Engineer: The target is the regulator of competence-specific genes from Pseudomonadota.

Target sequence: MPLRRPPVPSTTPRATGEPALAALPGLGPKSQAMLAAAGIPDLTTLRRLGSVAAYARVKRSDPRASLNLLWGLEAALTGLPWQTVAREHRTSLLLALDALEEFGAPKTPRR

Starting nanobody, numbered sequentially along the chain: EVQLVESGGGLVQPGGSLRLSCAASGFTFSDDNMYWVRQAPGKGLEWVSEIKRNSGSTKYADSVEGRFTISRDNAKNTLYLQMNSLRPEDTAVYYCAKLERPSGGYQHVYLSRGQGTLVTVSS

Backbone model:
Amino acid sequence: MPLRRPPVPSTTPRATGEPALAALPGLGPKSQAMLAAAGIPDLTTLRRLGSVAAYARVKRSDPRASLNLLWGLEAALTGLPWQTVAREHRTSLLLALDALEEFGAPKTPRR
Amino acid sequence: EVQLVESGGGLVQPGGSLRLSCAASGFTFSDDNMYWVRQAPGKGLEWVSEIKRNSGSTKYADSVEGRFTISRDNAKNTLYLQMNSLRPEDTAVYYCAKLERPSGGYQHVYLSRGQGTLVTVSS
């Protein structure tokens, strides 16, 4: 029977040339793990969903997720410091989250 | 294009009342949750109230609950905010707002608002 595999380094490439989620400003290894568990393994998926839909998905799979994750996701996507997001963008983000929770799940875009 | 035009602001004494209106166009007004938000001098944007598209159910910030009433008239594409028992801390520019979804869904949602109407509560 076949070959031992060498230990796999954690440097397995994500989509060509993109950084790992934990390397993004505002996110870290805990955030990356929570995102992966919610089916958001990479920046391409995170950008497609946006911060609000991504947070809502994580919150559904891990109810202990806090709003700090939402601030971090928005910071990662916008390049703003997460403290700036939490102070200056919270109203827009919370209103968007509230609207999304009214429908239960992220809507698929329609033609 | 979405257009929201607020009106009804002005100078009022503490304890007074004002009614704000918001004329909406460029979208199907009845399909959207609508919001009032405000910005006091030197402060960030603060959520004030929400009215749901379907049932007209309402929510209020703790600071205004019991004093303010949000309502909508879908036939006239108009959102209202009745403000009673006004206090100096209610002084702000008030904005009518809705969430925008440029490509559908909730990706990159942002808050669209009008030019605002100034409410000054002078003690």
């Amino acid at each position: 029977m076949p070959l031992r595999r060498p230990p796999v380094p954690s440097t397995t490439p994500r989509a060509t040339g993109e950084p790992a989620l934990a390397a993004l400003p505002g996110l870290g290894p805990k955030s990356q793990a929570m995102l992966a568990a919610a089916g958001i393994p990479d920046l391409t998926t995170l950008r497609r969903l946006g911060s609000v839909a991504a947070y809502a998905r994580v919150k559904r799979s891990d109810p202990r997720a806090s709003l700090n994750l939402l601030w971090g996701l928005e910071a990662a996507l916008t390049g703003l410091p997460w403290q700036t997001v939490a102070r200056e963008h919270r109203t827009s983000l919370l209103l968007a989250l509230d609207a999304l929770e009214e429908f239960g799940a992220p809507k698929t875009p329609r033609r | 294009e979405v257009q929201l035009v607020e009106s009804g602001g002005g100078l009022v004494q503490p304890g007074g009342s004002l009614r704000l209106s918001c004329a909406a166009s460029g979208f199907t007004f009845s399909d959207d949750n609508m919001y009032w938000v405000r910005q006091a001098p030197g402060k960030g944007l603060e959520w004030v109230s929400e009215i749901k598209r379907n049932s007209g159910s309402t929510k209020y910030a703790d600071s205004v609950e019991g004093r303010f009433t949000i309502s909508r008239d879908n036939a006239k594409n108009t959102l209202y905010l009745q403000m009673n028992s006004l206090r100096p801390e209610d002084t702000a520019v008030y904005y009518c707002a809705k969430l925008e979804r440029p490509s559908g869904g909730y990706q990159h949602v942002y808050l669209s608002r009008g030019q605002g109407t100034l409410v000054t509560v002078s003690s």

Analyst: All structures and binding changes here are computed predictions, not measurements.

Engineer: The first trial puts R101Y/P102R/S103F/Q107L into the binder's CDR3. What happens to binding?

Analyst: Predicted binding increases greatly, making this the best design so far. The starting nanobody has no reliable placement on the target. Now binder L107 rests against target L49 and forms a backbone-to-backbone hydrogen bond with target R47. Binder Y101 grazes target A96 and A99, binder F103 grazes target R47, and binder R102 makes no lasting contact. Leucine plausibly suits the nonpolar L49 better than glutamine does, but the four mutations share the credit.

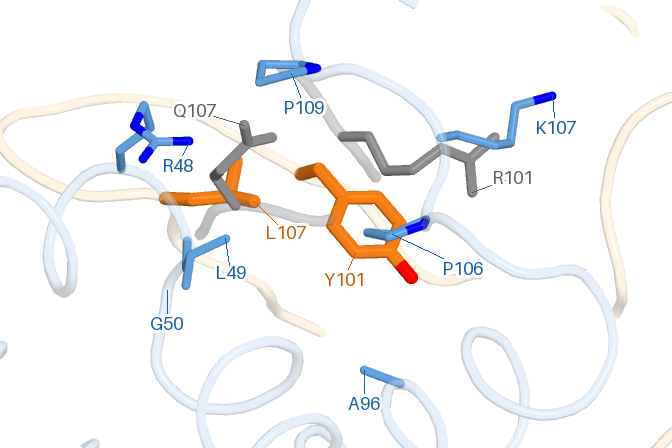
Q107L and R101Y are shown near target R48, L49, G50 and A96, with old side chains gray, new ones orange and target residues blue. Dashes in these pictures mark polar contacts in a single prediction; the text goes by what most predictions agree on, which may be fewer bonds.

Engineer: Would L107H be a step backward?

Analyst: Yes, predicted binding worsens sharply, so leucine stays. Histidine keeps the backbone bond to target R47 but loses the packing against L49. Elsewhere, binder K52 loses its salt bridge to target D98. The backbone bond alone seems insufficient, and a polar ring is probably a poor partner for the target's leucine.

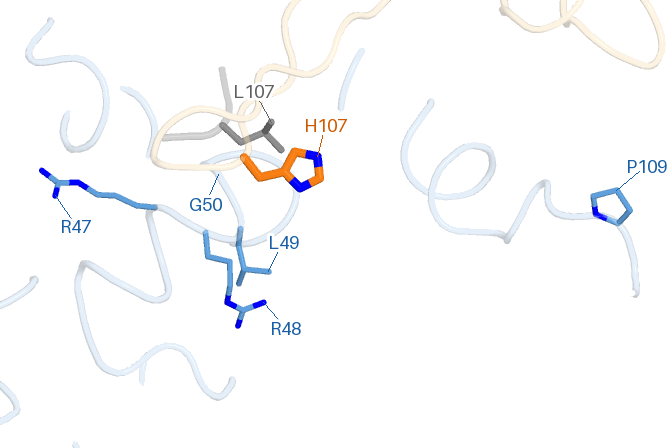
L107H is shown with target R47, R48, L49 and G50.

Engineer: How would you rate G104I, also in CDR3?

Analyst: Highly beneficial in the prediction, and it is carried forward. Neither glycine nor isoleucine holds a contact with the target, so contacts don't explain the gain. A branched residue in place of flexible glycine may restrict the loop to a useful shape, but that is an inference.

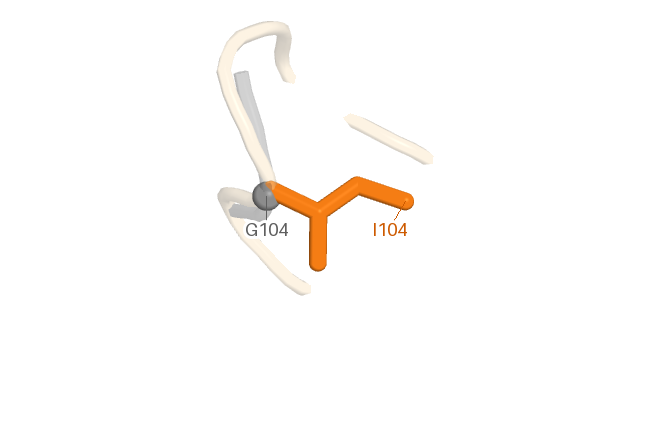
G104I is shown with no target residue close enough to draw.

Engineer: Would a D32S/L99F/F103Y/G105L variant lose its grip?

Analyst: Yes, its modelled grip loosens drastically, and it is dropped. It has no dependable pose. Beforehand, binder D32 in CDR1 forms a salt bridge with target K107, and binder L99 in CDR3 sits against target L95 and A96. Binder F103 and G105 lightly touch target R47, with F103 also reaching R48. Larger side chains might crowd the interface, but no single mutation can be blamed.

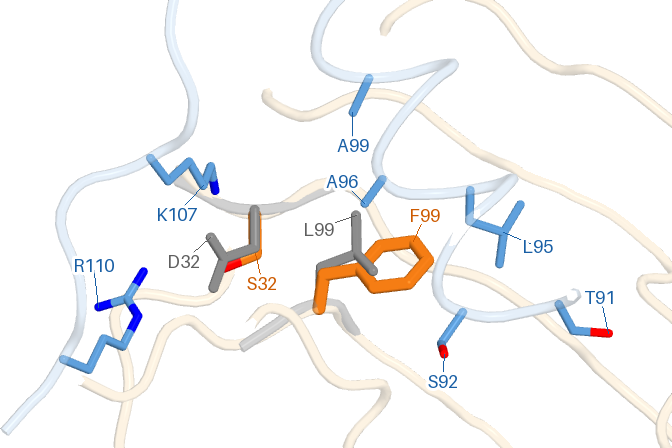
L99F and D32S are laid onto the earlier design's pose, near target L95, A96 and K107.

Engineer: What does D32E alone do to binding?

Analyst: Predicted binding stays about level, and D32 is retained. Glutamate has the same charge on a longer side chain, yet the salt bridge to target K107 disappears. Since the loss costs so little, that bridge is probably dispensable.

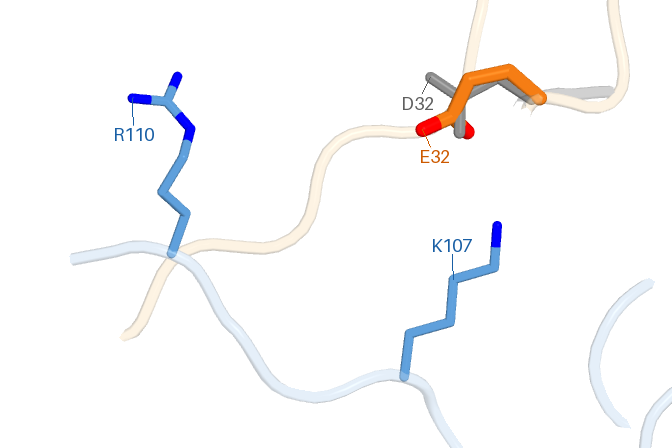
D32E is shown with target K107 and R110.

Engineer: Is N54G, in CDR2, a step backward?

Analyst: No, the prediction is more like standing still, and it isn't kept. Neither asparagine nor glycine engages the target consistently, so removing this side chain takes no evident interaction away.

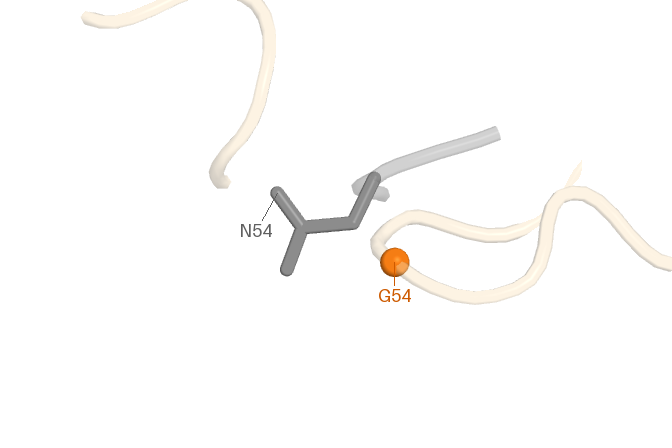
N54G is shown without any target residue in drawing range.

Engineer: How does E50N/S57A/H108Q rate?

Analyst: Beneficial, by the prediction, and it becomes the best design so far. Binder E50 in CDR2 holds a negative charge close to target D98 and E102, which are also negative. Neutral asparagine removes that pairing without adding a contact. Binder position 57 has no stable contact either way, and H108Q in CDR3 gives up a faint touch on target E74. Relief of repulsion is the natural reading, although E50N isn't tested alone.

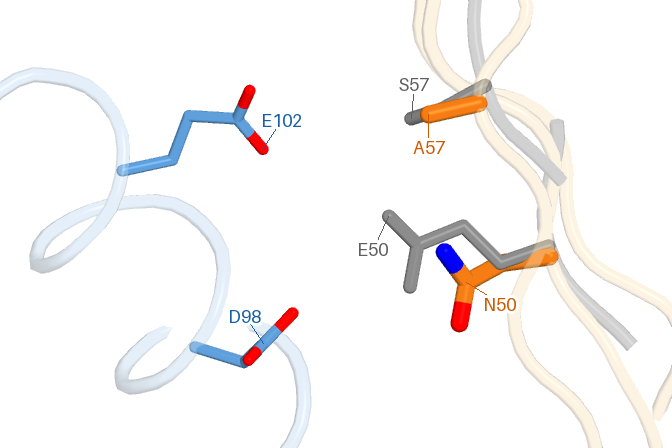
E50N and S57A are shown with target D98 and E102.

Engineer: Would L99F/Y101L/F103H/G105A loosen the binder's hold?

Analyst: Yes, the computed hold is far weaker, and the variant is discarded. Binder F99 still meets target L95 and A96 and adds A99, but the pose shifts and binder L111 comes off target L95. Binder L101 loses the light contact with target A96, while binder H103 and A105 only brush R47. Both trials containing L99F fare badly, hinting that the ring is too bulky against this helix, though both also change positions 103 and 105.

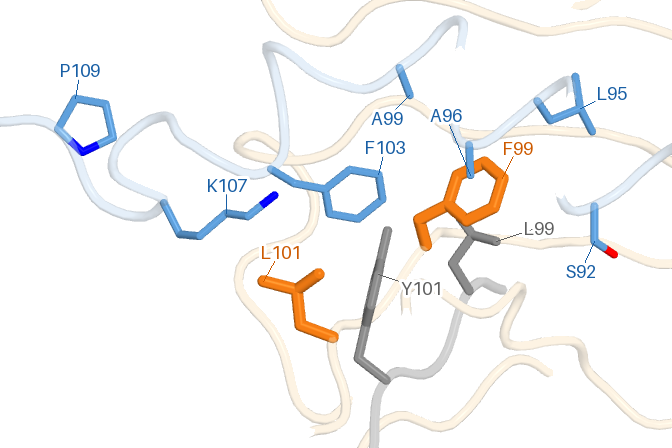
L99F and Y101L are shown with target S92, L95, A96 and A99.

Engineer: Suppose Y101R/F103S/L107E goes in. What happens?

Analyst: Predicted binding falls steeply, so none of these is adopted. Binder R101 lies against target F103 and hydrogen bonds to its backbone, while binder S103 loses the slight contacts with target R47 and R48. Binder E107 keeps the backbone bond to R47 but leans on target R48 instead of L49. The pose moves, and binder Y106 leaves target T78. The new contacts apparently don't compensate for the disturbed nonpolar packing.

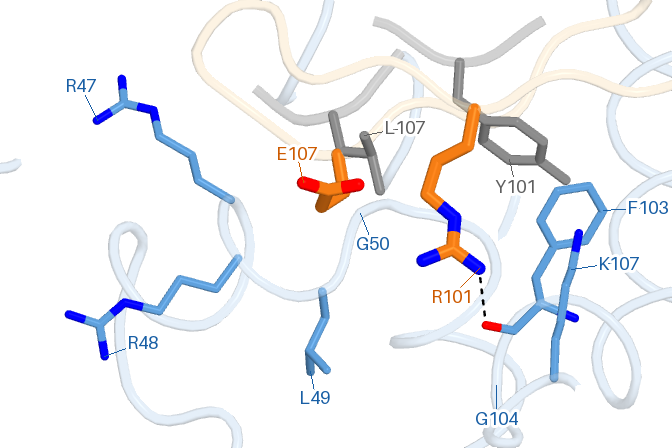
L107E and Y101R are shown with target R47, R48, L49 and F103.

Engineer: Would N54G set the binder back now that E50N/S57A/H108Q is in place?

Analyst: No, modelled binding again hardly moves, and N54 remains. Even with CDR2 altered nearby, neither residue finds a steady partner on the target.

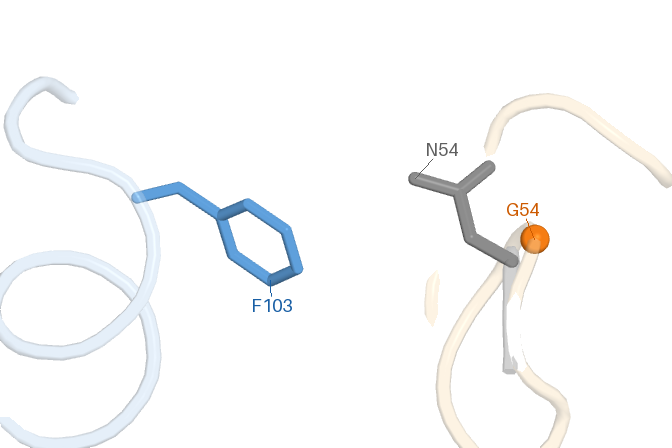
N54G is shown with target F103.

Engineer: What is your rating of D32W/Y35S/Y106E/Y110F?

Analyst: Very harmful in the prediction, and it is set aside. The variant has no convincing placement. In the best design so far, binder Y35 in CDR1 packs against target L95, and binder Y106 in CDR3 lies across target R47, L77 and T78. Binder Y110 only skims target S92, and binder D32 by now has no persistent contact. Trading two packed aromatic rings for a small serine and a charged glutamate is a likely cause, though the mutations aren't separated.

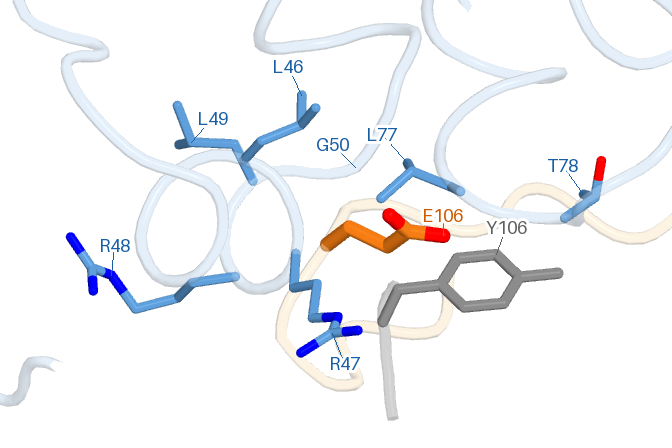
Y106E is laid onto the earlier design's pose, near target R47, L77 and T78.

Engineer: Would K59E, in CDR2, cost the binder its grip?

Analyst: No, the expected grip is about the same, and K59 stays. A salt bridge with target D98 gives way to two neighboring negative charges, and binder Y106 loses its packing with target T78. Both changes look unfavorable, so the contacts don't explain this tolerance.

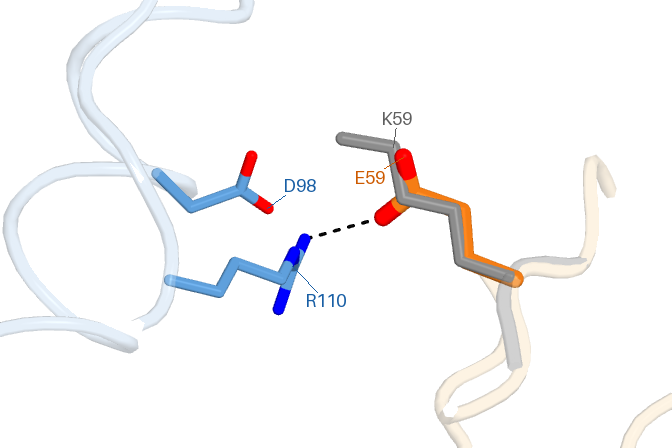
K59E is shown with target D98 and R110.

Engineer: What happens to binding with R53K/S55T/F103S/L107I?

Analyst: It is predicted to decrease, so the best design so far stands. Binder R53 in CDR2 rests on the ring of target F103, whereas lysine only grazes target K107. Binder S103 loses the light touches on target R47 and R48, and binder position 55 stays unengaged. Binder I107 keeps both the backbone bond to R47 and the packing with L49. Losing arginine's broad contact with an aromatic ring may matter, but any of the four could contribute.

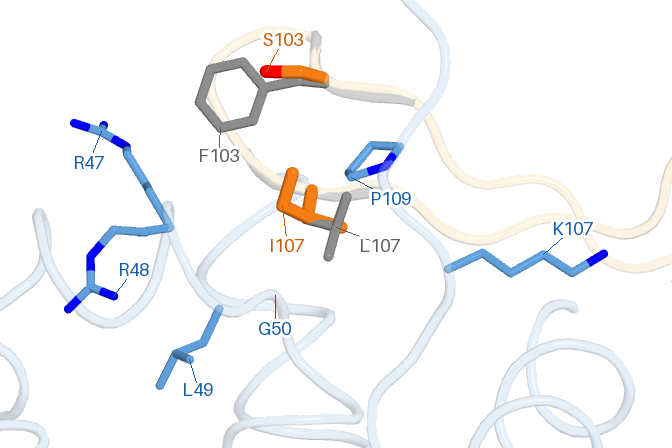
L107I and F103S are shown with target R47, R48, L49 and G50.

Engineer: Would K52R/Y101R/L107I be a step backward?

Analyst: Yes, computed binding worsens, and it isn't carried forward. Binder K52 in CDR2 forms salt bridges with both target D98 and E102. Arginine keeps only the E102 bridge, while packing against E102 and target F103. Binder R101 loses the faint contact with target A96, and binder I107 keeps its backbone bond but comes away from target L49. This trial alone can't tell those losses apart.

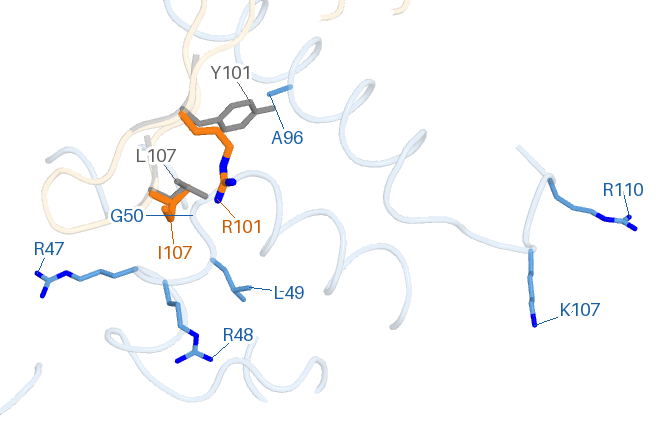
L107I and Y101R are shown with target R47, L49 and A96.

Engineer: How do you rate L107I by itself?

Analyst: Harmful, according to the prediction, so L107 remains. Isoleucine preserves the backbone bond to target R47 and the packing with L49, and even adds G50, so no lost contact explains the decline. It branches closer to the backbone than leucine, which may fit this spot less well. It could also account for some of the loss in the previous two trials.

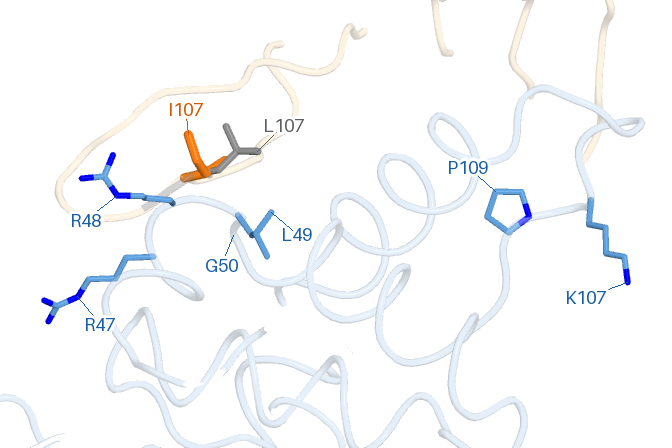
L107I is shown with target R47, R48, L49 and G50.

Engineer: And would K52R by itself weaken the grip?

Analyst: No, the modelled grip is essentially unchanged, and lysine is kept. Arginine retains the packing and salt bridge with target E102 but loses the bridge to D98. A positive charge reaching E102 seems sufficient, which points toward the other mutations as the trouble in K52R/Y101R/L107I.

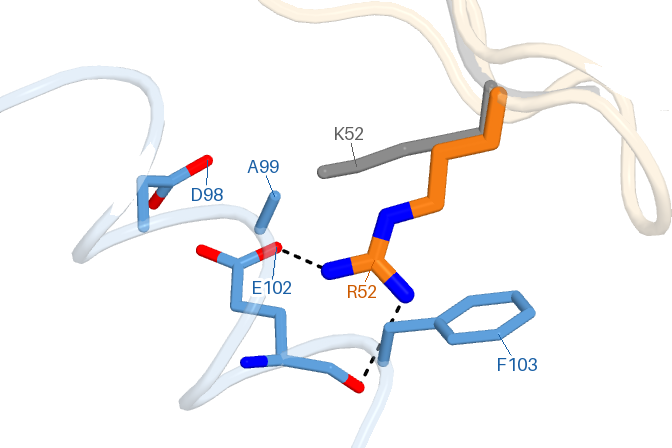
K52R is shown with target D98, A99, E102 and F103.

Engineer: Which design is best overall?

Analyst: The one combining R101Y/P102R/S103F/Q107L, G104I and E50N/S57A/H108Q. It is predicted to bind far better than the start, with a confidently modelled interface.

Its sequence is: EVQLVESGGGLVQPGGSLRLSCAASGFTFSDDNMYWVRQAPGKGLEWVSNIKRNSGATKYADSVEGRFTISRDNAKNTLYLQMNSLRPEDTAVYYCAKLEYRFIGYLQVYLSRGQGTLVTVSS

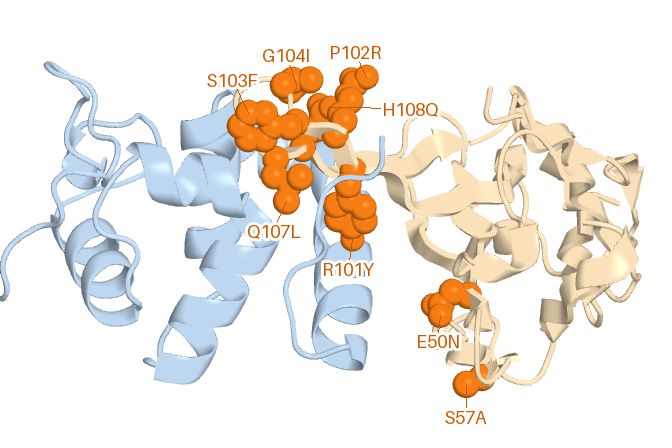
The final complex is shown with the target pale blue, the binder pale orange and side chains that differ from the start as orange spheres.

Engineer: What does this target want from a binder?

Analyst: The predictions favor nonpolar and aromatic cover for the helix around target L95. Binder Y35, W47, L99 and L111 all meet that leucine, binder L99 and V109 cover target A96, and the binder's framework L45 packs against and hydrogen bonds to target T91. At a second patch, they favor binder Y106 across target R47, L77 and T78, with binder L107 against L49 and backbone-bonded to R47. Leucine at 107 is the best-supported preference, since both histidine and isoleucine do worse as single mutations. Isoleucine is also strongly favored over glycine at binder position 104, despite having no steady contact.

Near target D98 and E102, the predictions accept lysine or arginine at binder position 52 and appear to prefer a neutral residue at 50, while 59 tolerates charge reversal. Binder R53 supplies packing against target F103. On the weaker evidence of combined mutations, they argue against an acid at 50, extra bulk at 99, and replacing the tyrosines at 35 and 106 with small or charged residues.